Mutating a minibinder against a multi-ubiquitin domain protein

The binder covers a surface made of one target helix, the loop that follows it, and a neighboring patch of strand and loops. Small and nonpolar side chains mix here with glutamines and exposed backbone. The target is a multi-ubiquitin domain-containing protein from Burkholderia ubonensis, possibly a single domain of it.

Target sequence: MDEQQVVDVAGGNEHHPVSIAVEVNDERVVLNERRVTGSQIKATAIAQAVPIQLSFQLILKRPGEASKVIGDDEAVTVHDGMVFKAIPADDNS

Starting binder, a three-helix design of 64 residues: QEEEEEEKIDAALSIEELAIVLEIIESLLYNMAGNKGSPLYKKLQRRYNITKKNLAKKEAAAAQ

Modelled complex:
């Protein structure tokens, strides 16, 4: 399916605007960059009306796997469908 | 209606936290400058302006 859609192939300008949809606390959050820090994920969620705070601990959930804690300054390469939880830091020891 | 939800969220954040959110939104907008027509860009720009307004309100209240 690579025909008349010349914009598709003609020189490697095939990138589209970065738009990566993830979940944060069961809310859809759209990121505009593929490589973001934990703080950026949380701030983007706040910008999209997810009721969290930047002090929350960000956790990456994967089906059937152990959760991964994402540091505030830790760079994460994000993909569509990733699921995060932001949990108050002082209650989840 | 969206503004009301954002106001509730921003009210729960400290002045420092709101400033961090603004910096991050600004950075995201800067990285998207080649795509200003996108719905996400416009949403983030609107959110930036609302958050800036809410920060100013919180700073004014703290100055009393």
């Amino acid at each position: 399916m690579d025909e008349q859609q010349v914009v598709d192939v003609a020189g490697g300008n095939e990138h589209h605007p970065v738009s990566i949809a993830v979940e944060v606390n069961d809310e859809r959050v759209v990121l505009n960059e593929r490589r973001v820090t934990g703080s950026q994920i949380k701030a983007t969620a706040i910008a999209q009306a997810v009721p969290i705070q930047l002090s929350f601990q960000l956790i990456l959930k994967r089906p059937g796997e152990a959760s991964k804690v994402i540091g505030d300054d830790e760079a994460v390469t994000v993909h569509d469908g990733m699921v995060f939880k932001a949990i108050p830091a002082d209650d989840n020891s | 209606q969206e503004e009301e939800e954002e106001e509730k969220i921003d009210a729960a954040l400290s002045i420092e936290e709101l400033a961090i959110v603004l910096e991050i939104i600004e950075s995201l907008l800067y990285n998207m400058a080649g795509n200003k027509g996108s719905p996400l860009y416009k949403k983030l720009q609107r959110r930036y302006n609302i958050t800036k307004k809410n920060l100013a309100k919180k700073e004014a209240a703290a100055a009393q």

All structures here are computed, and each change in binding is a model's judgment of the interface, not a measurement.

Target residues are always marked as such, and all others belong to the binder. At the start, I9 in helix 1 rests on target A49 and P51. Helix 2 lays I20, V21, I24 and I25 along the target helix and target L54, while R47 in helix 3 hydrogen-bonds to the backbone of target I46 and A47. Each mutant is built from and compared with the best design so far, called the baseline.

Q: What do A12K, M32A and K57E do, with one mutation in each helix?

A: Computed binding goes up sharply, and all three enter the baseline. The longer K12 lies against target Q53, which alanine only grazed. Position 32 gives up its contact with target N32, and N31 gains a hydrogen bond to that residue. Position 57 stays off the interface. This mutant alone cannot apportion the credit.

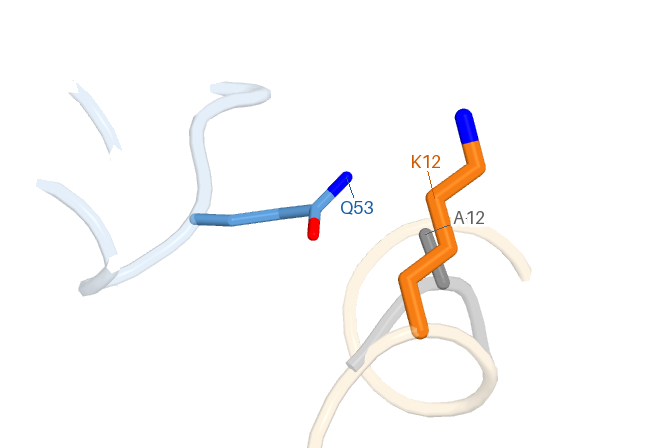
A12K beside target Q53, with the old side chain gray, the new one orange and the target blue. Throughout, dashed lines are the polar contacts of just the one model drawn; the description keeps to bonds found in a majority of the models.

Q: How do E6L and I9L in helix 1 fare with K43Y in helix 3?

A: They bring a large predicted loss, and the model cannot place the binder reliably. In the baseline, I9 sits on target A49 and P51, and K43 hydrogen-bonds to the backbone of target Q48. Reshaping the first or removing the amine of the second could be responsible.

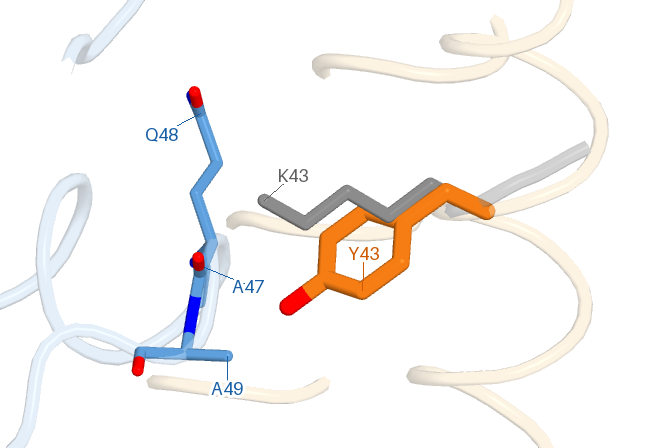
K43Y, laid onto the earlier pose, with target A47, Q48 and A49.

Q: What about N54V alone, in helix 3?

A: It comes out far ahead in the prediction and is kept. Neither side chain has a lasting target contact, so contacts do not explain the gain. A nonpolar residue here may suit the binder's own fold.

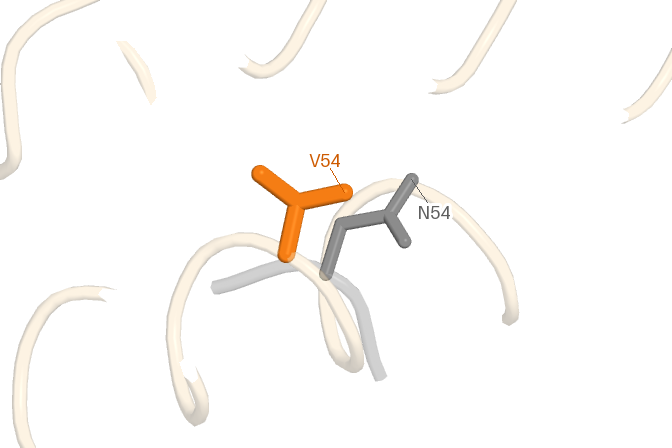
N54V, with no target residue close enough to draw.

Q: What follows from E17L, V21A and N31D, all in helix 2?

A: Computed binding drops steeply, and the pose changes. Position 17 moves from target L54 to target P51 and Q53, and position 21 leaves target I46 and A47 for target P88. D31 forms a salt bridge with target K61 in place of the hydrogen bond to target N32. An attractive new contact need not mean a better interface.

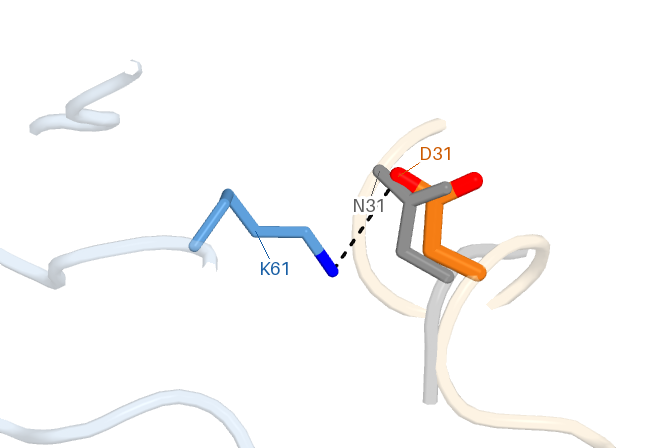
N31D and target K61, with the old binder laid onto the new pose.

Q: Suppose E6F is combined with I20K and L28M in helix 2?

A: The mutant falls far behind in the prediction, with no dependable placement. In the baseline, E6 meets target A49, L28 meets target T44 and Q48, and I20 skims target A43. A charge on the nonpolar face of helix 2 is one plausible cause.

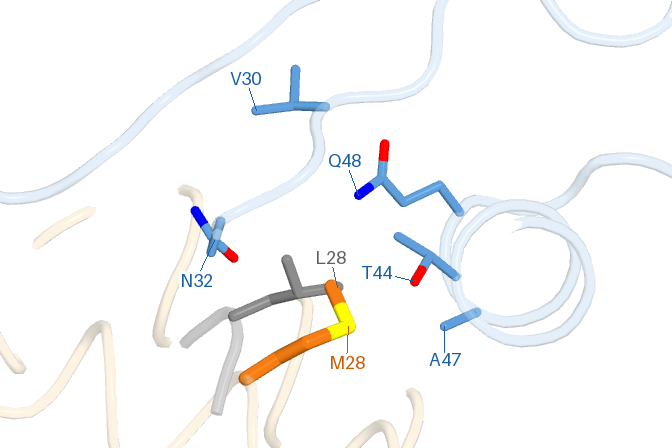
L28M among target V30, N32, T44, A47 and Q48.

Q: What is the effect of I25V, N31L and R47I?

A: They are expected to hurt greatly, and the binding mode becomes uncertain. Leucine and isoleucine cannot make the side-chain hydrogen bonds that N31 offers target N32 and R47 offers the target backbone. Valine also shortens the side chain facing target A47.

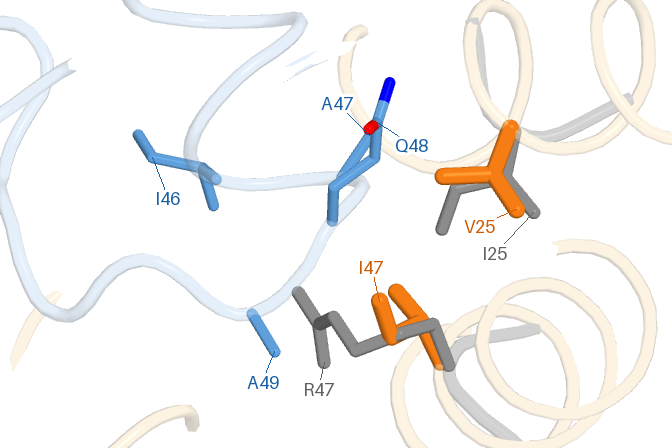
R47I and I25V, laid onto the earlier pose, with target I46 through A49.

Q: Where do E6N, I24M and K43E leave the design?

A: Computed binding goes far down. M24 adds target Q40 and A47 to its contacts, but N6 loosens from target A49 and E43 loses target Q48. Glutamate cannot donate lysine's hydrogen bond to the backbone, which may account for part of the loss.

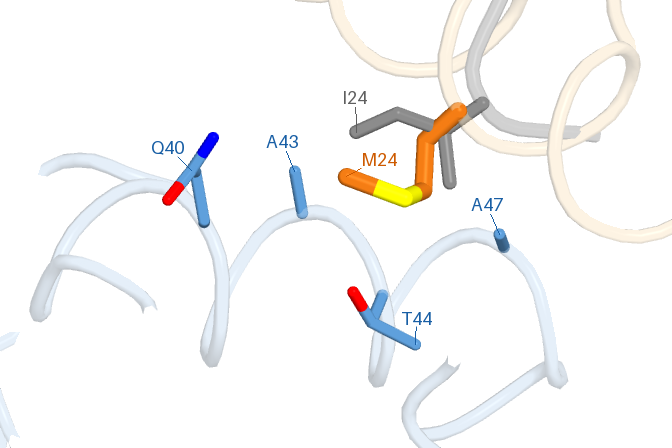
I24M against target Q40, A43, T44 and A47.

Q: And I20V and I24L, together with R46I in helix 3?

A: This is a predicted loss. L24 keeps target A43 and T44 and adds target A47, while positions 20 and 46 lose faint contacts with target A43 and A49, respectively. These small shifts point to no clear cause.

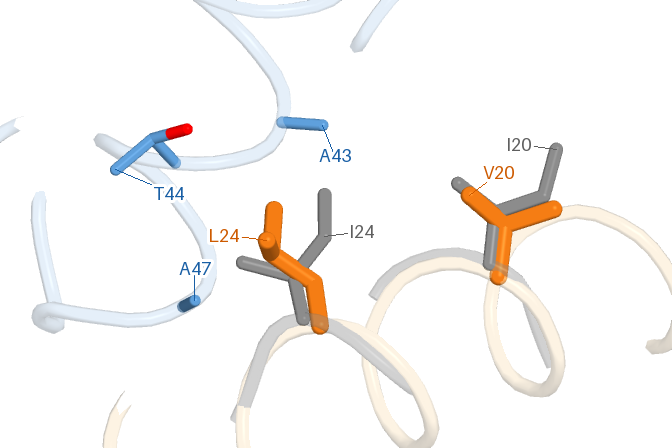
I24L and I20V near target A43, T44 and A47.

Q: How does the binder respond to I24A, L28I and R47K?

A: The predicted loss is large, and no trustworthy pose emerges. I24 and L28 both cover target T44 in the baseline, and alanine has much less reach. Lysine keeps the charge of R47 but may not bridge two backbone groups as arginine's broad tip does.

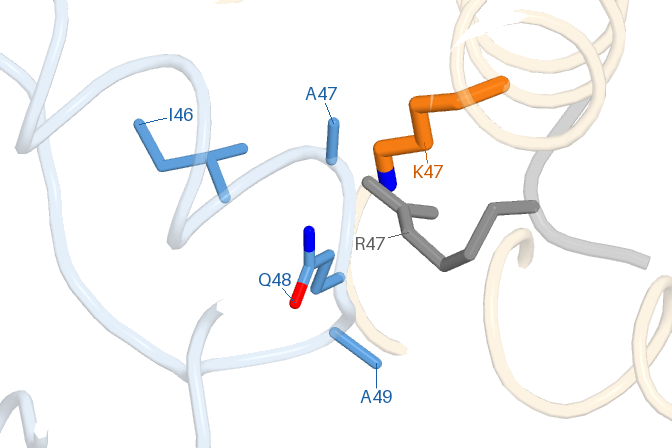
R47K beside target I46 through A49.

Q: What if A32M restores the starting methionine in helix 2?

A: Computed binding goes down. Neither residue holds a target contact here, but S27 and N31 gain hydrogen bonds while L28 leaves target T44. The effect seems indirect, and it suggests that M32A contributed to the earlier gain.

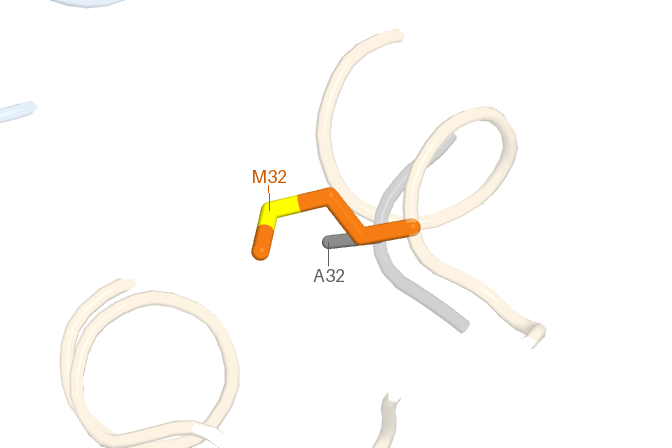
A32M, with no target residue within drawing range.

Q: What does I24M do by itself?

A: Predicted binding is essentially unchanged, so the baseline keeps I24. Methionine retains target A43 and T44 and reaches target A47. L13 and I20 pick up contacts too, while L28 loses target Q48. The earlier loss with E6N and K43E therefore probably depends on one or both of those mutations.

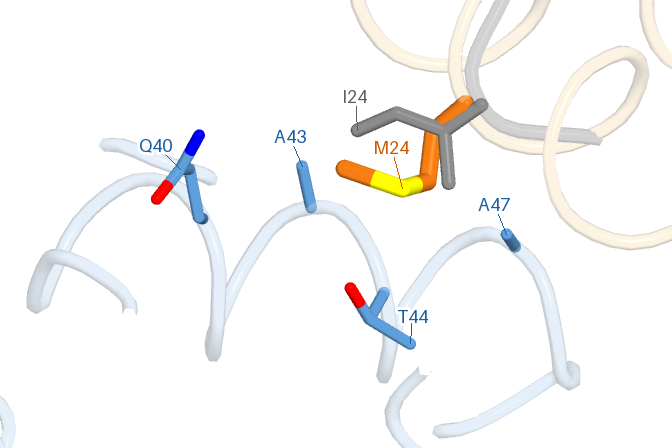
I24M with target Q40, A43, T44 and A47.

Q: What comes of K12R, L13N in the first connecting loop, and L40V in helix 3?

A: The prediction puts this mutant far behind. R12 still meets target Q53, and N13 gains a hydrogen bond to the backbone of target L54, but the shorter V40 loses target V30. The new polar bond may not repay the loss of nonpolar contact.

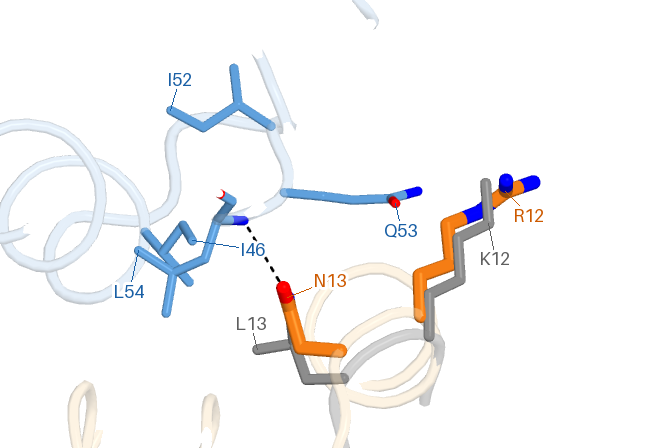
L13N and K12R near target I46, I52, Q53 and L54.

Q: How do three aromatics, D10W, E17Y and V21F, perform?

A: Computed binding falls heavily, and the model settles on no clear arrangement. D10 only brushes target I46 and E17 lies on target L54, whereas V21 fits against target I46 and A47. A ring in that central spot could push the helices apart.

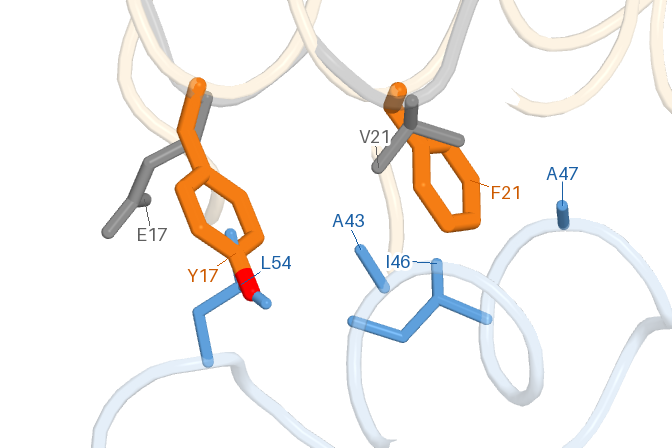
V21F and E17Y, laid onto the earlier pose, with target A43, I46, A47 and L54.

Q: What happens with Q1S at the N terminus, E17D and I24M?

A: There is a predicted gain, and all three join the baseline. S1 stays clear of the target, D17 keeps target L54, and M24 adds target Q40. L13, I20 and L28 gain contacts with target Q53, L54 and N32, respectively, though L28 leaves target Q48. Since I24M alone is neutral, the gain presumably needs at least one of its companions.

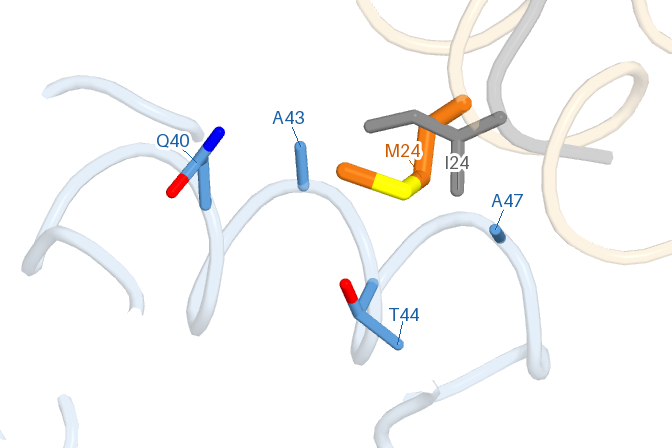
I24M facing target Q40, A43, T44 and A47.

Q: What do L13W, I25G and K43L bring?

A: They are expected to hurt badly. W13 keeps target Q53 and adds target I46, but G25 hardly reaches target A47, and L43 loses the hydrogen bond to target Q48. E6 and I9 also slip off target A49. Glycine may weaken helix 2 as well.

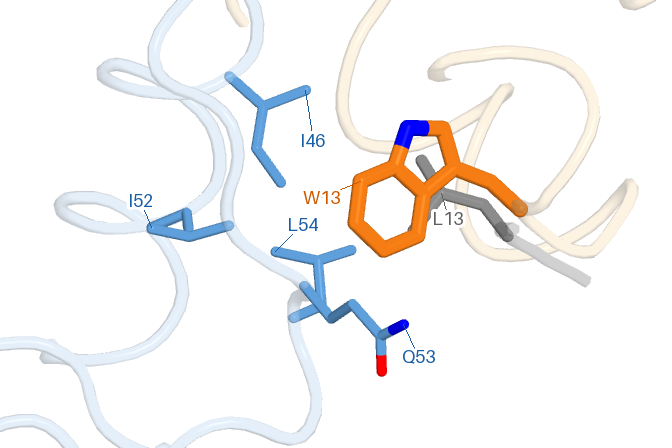
L13W beside target I46, I52, Q53 and L54.

Q: How about I9W, D17Q and I20V?

A: The result is a large predicted loss, with the binder's position left in doubt. Tryptophan may be too bulky for the place I9 fills against target A49 and P51, and the other mutations alter both residues that cover target L54.

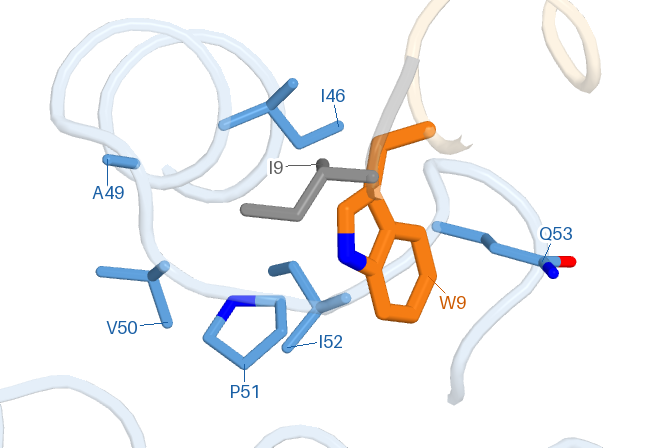
I9W with target I46 and target A49 through Q53.

Q: What if E6W and I9G accompany G34S in the second connecting loop?

A: Computed binding goes down sharply, again without a reliable pose. G34 has no regular target partner, but E6 and I9 both lean on target A49. Removing the side chain at position 9 probably leaves that loop poorly covered.

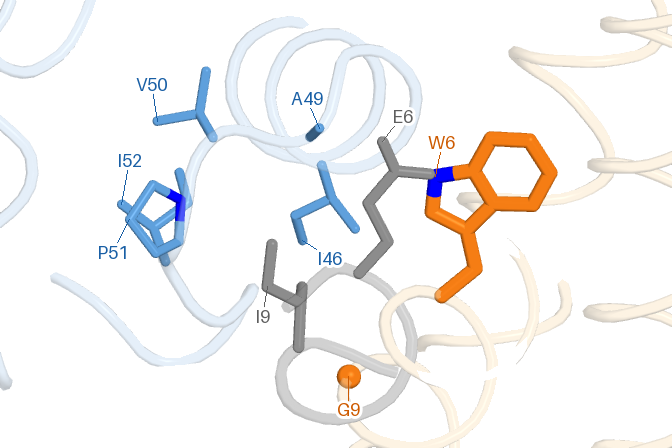
I9G and E6W near target I46 and target A49 through I52.

Q: What is the outcome of K12A, L13A and N31E?

A: The mutant comes out behind in the prediction. Position 12 grazes target Q53 either way, but A13 loses that residue. E31 still touches target N32, yet gives up target P17 and the hydrogen bond to the backbone of target V18. Either end of the interface could be responsible.

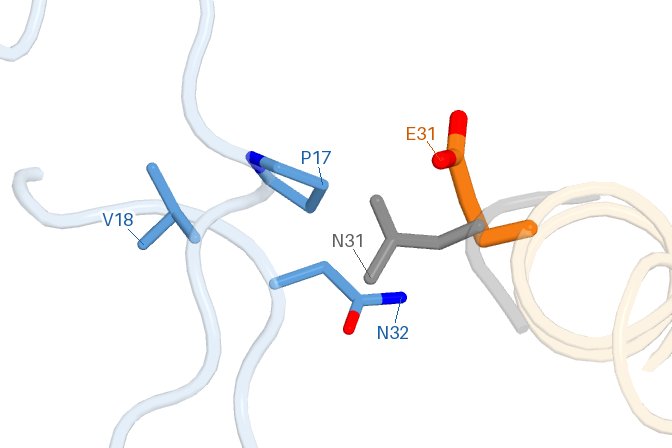
N31E beside target P17, V18 and N32.

The best design overall carries Q1S, A12K, E17D, I24M, M32A, N54V and K57E. Its predicted binding is far better than the starting binder's, and its interface is modelled with confidence.

Final sequence: SEEEEEEKIDAKLSIEDLAIVLEMIESLLYNAAGNKGSPLYKKLQRRYNITKKVLAEKEAAAAQ

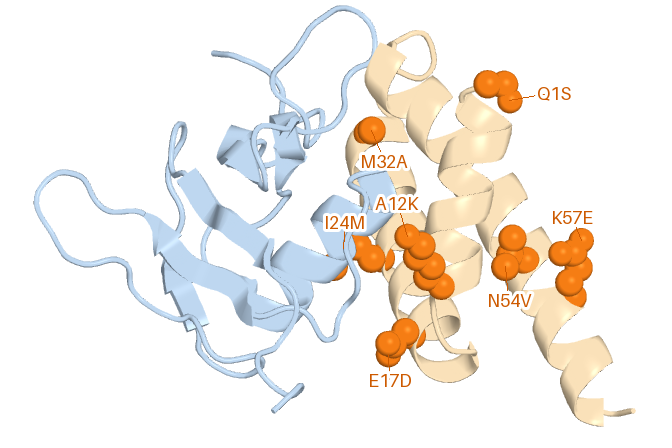
The final complex, with the target pale blue, the binder pale orange and the side chains that differ from the start as orange spheres.

The predictions favor a nonpolar face on helix 2, with V21, M24, I25 and L28 along the target helix, and isoleucine about as good as methionine at position 24. The target loop from A49 to L54 is best covered by medium aliphatic side chains at I9, L13 and I20, flanked by E6 and D17. Hydrogen-bond donors complete the interface: N31, K43 and R47 reach the target backbone, and S27 meets target N32, while L40 covers target V30 and Q48. Away from direct contact, single mutations support alanine at position 32 and valine at position 54.

The warnings are less certain, because they come from combined mutations. The predictions disfavor designs that replace the donors at 31, 43 or 47, put aromatics at 9 or 21, add a charge at 20, or cut the nonpolar contact residues down to alanine or glycine.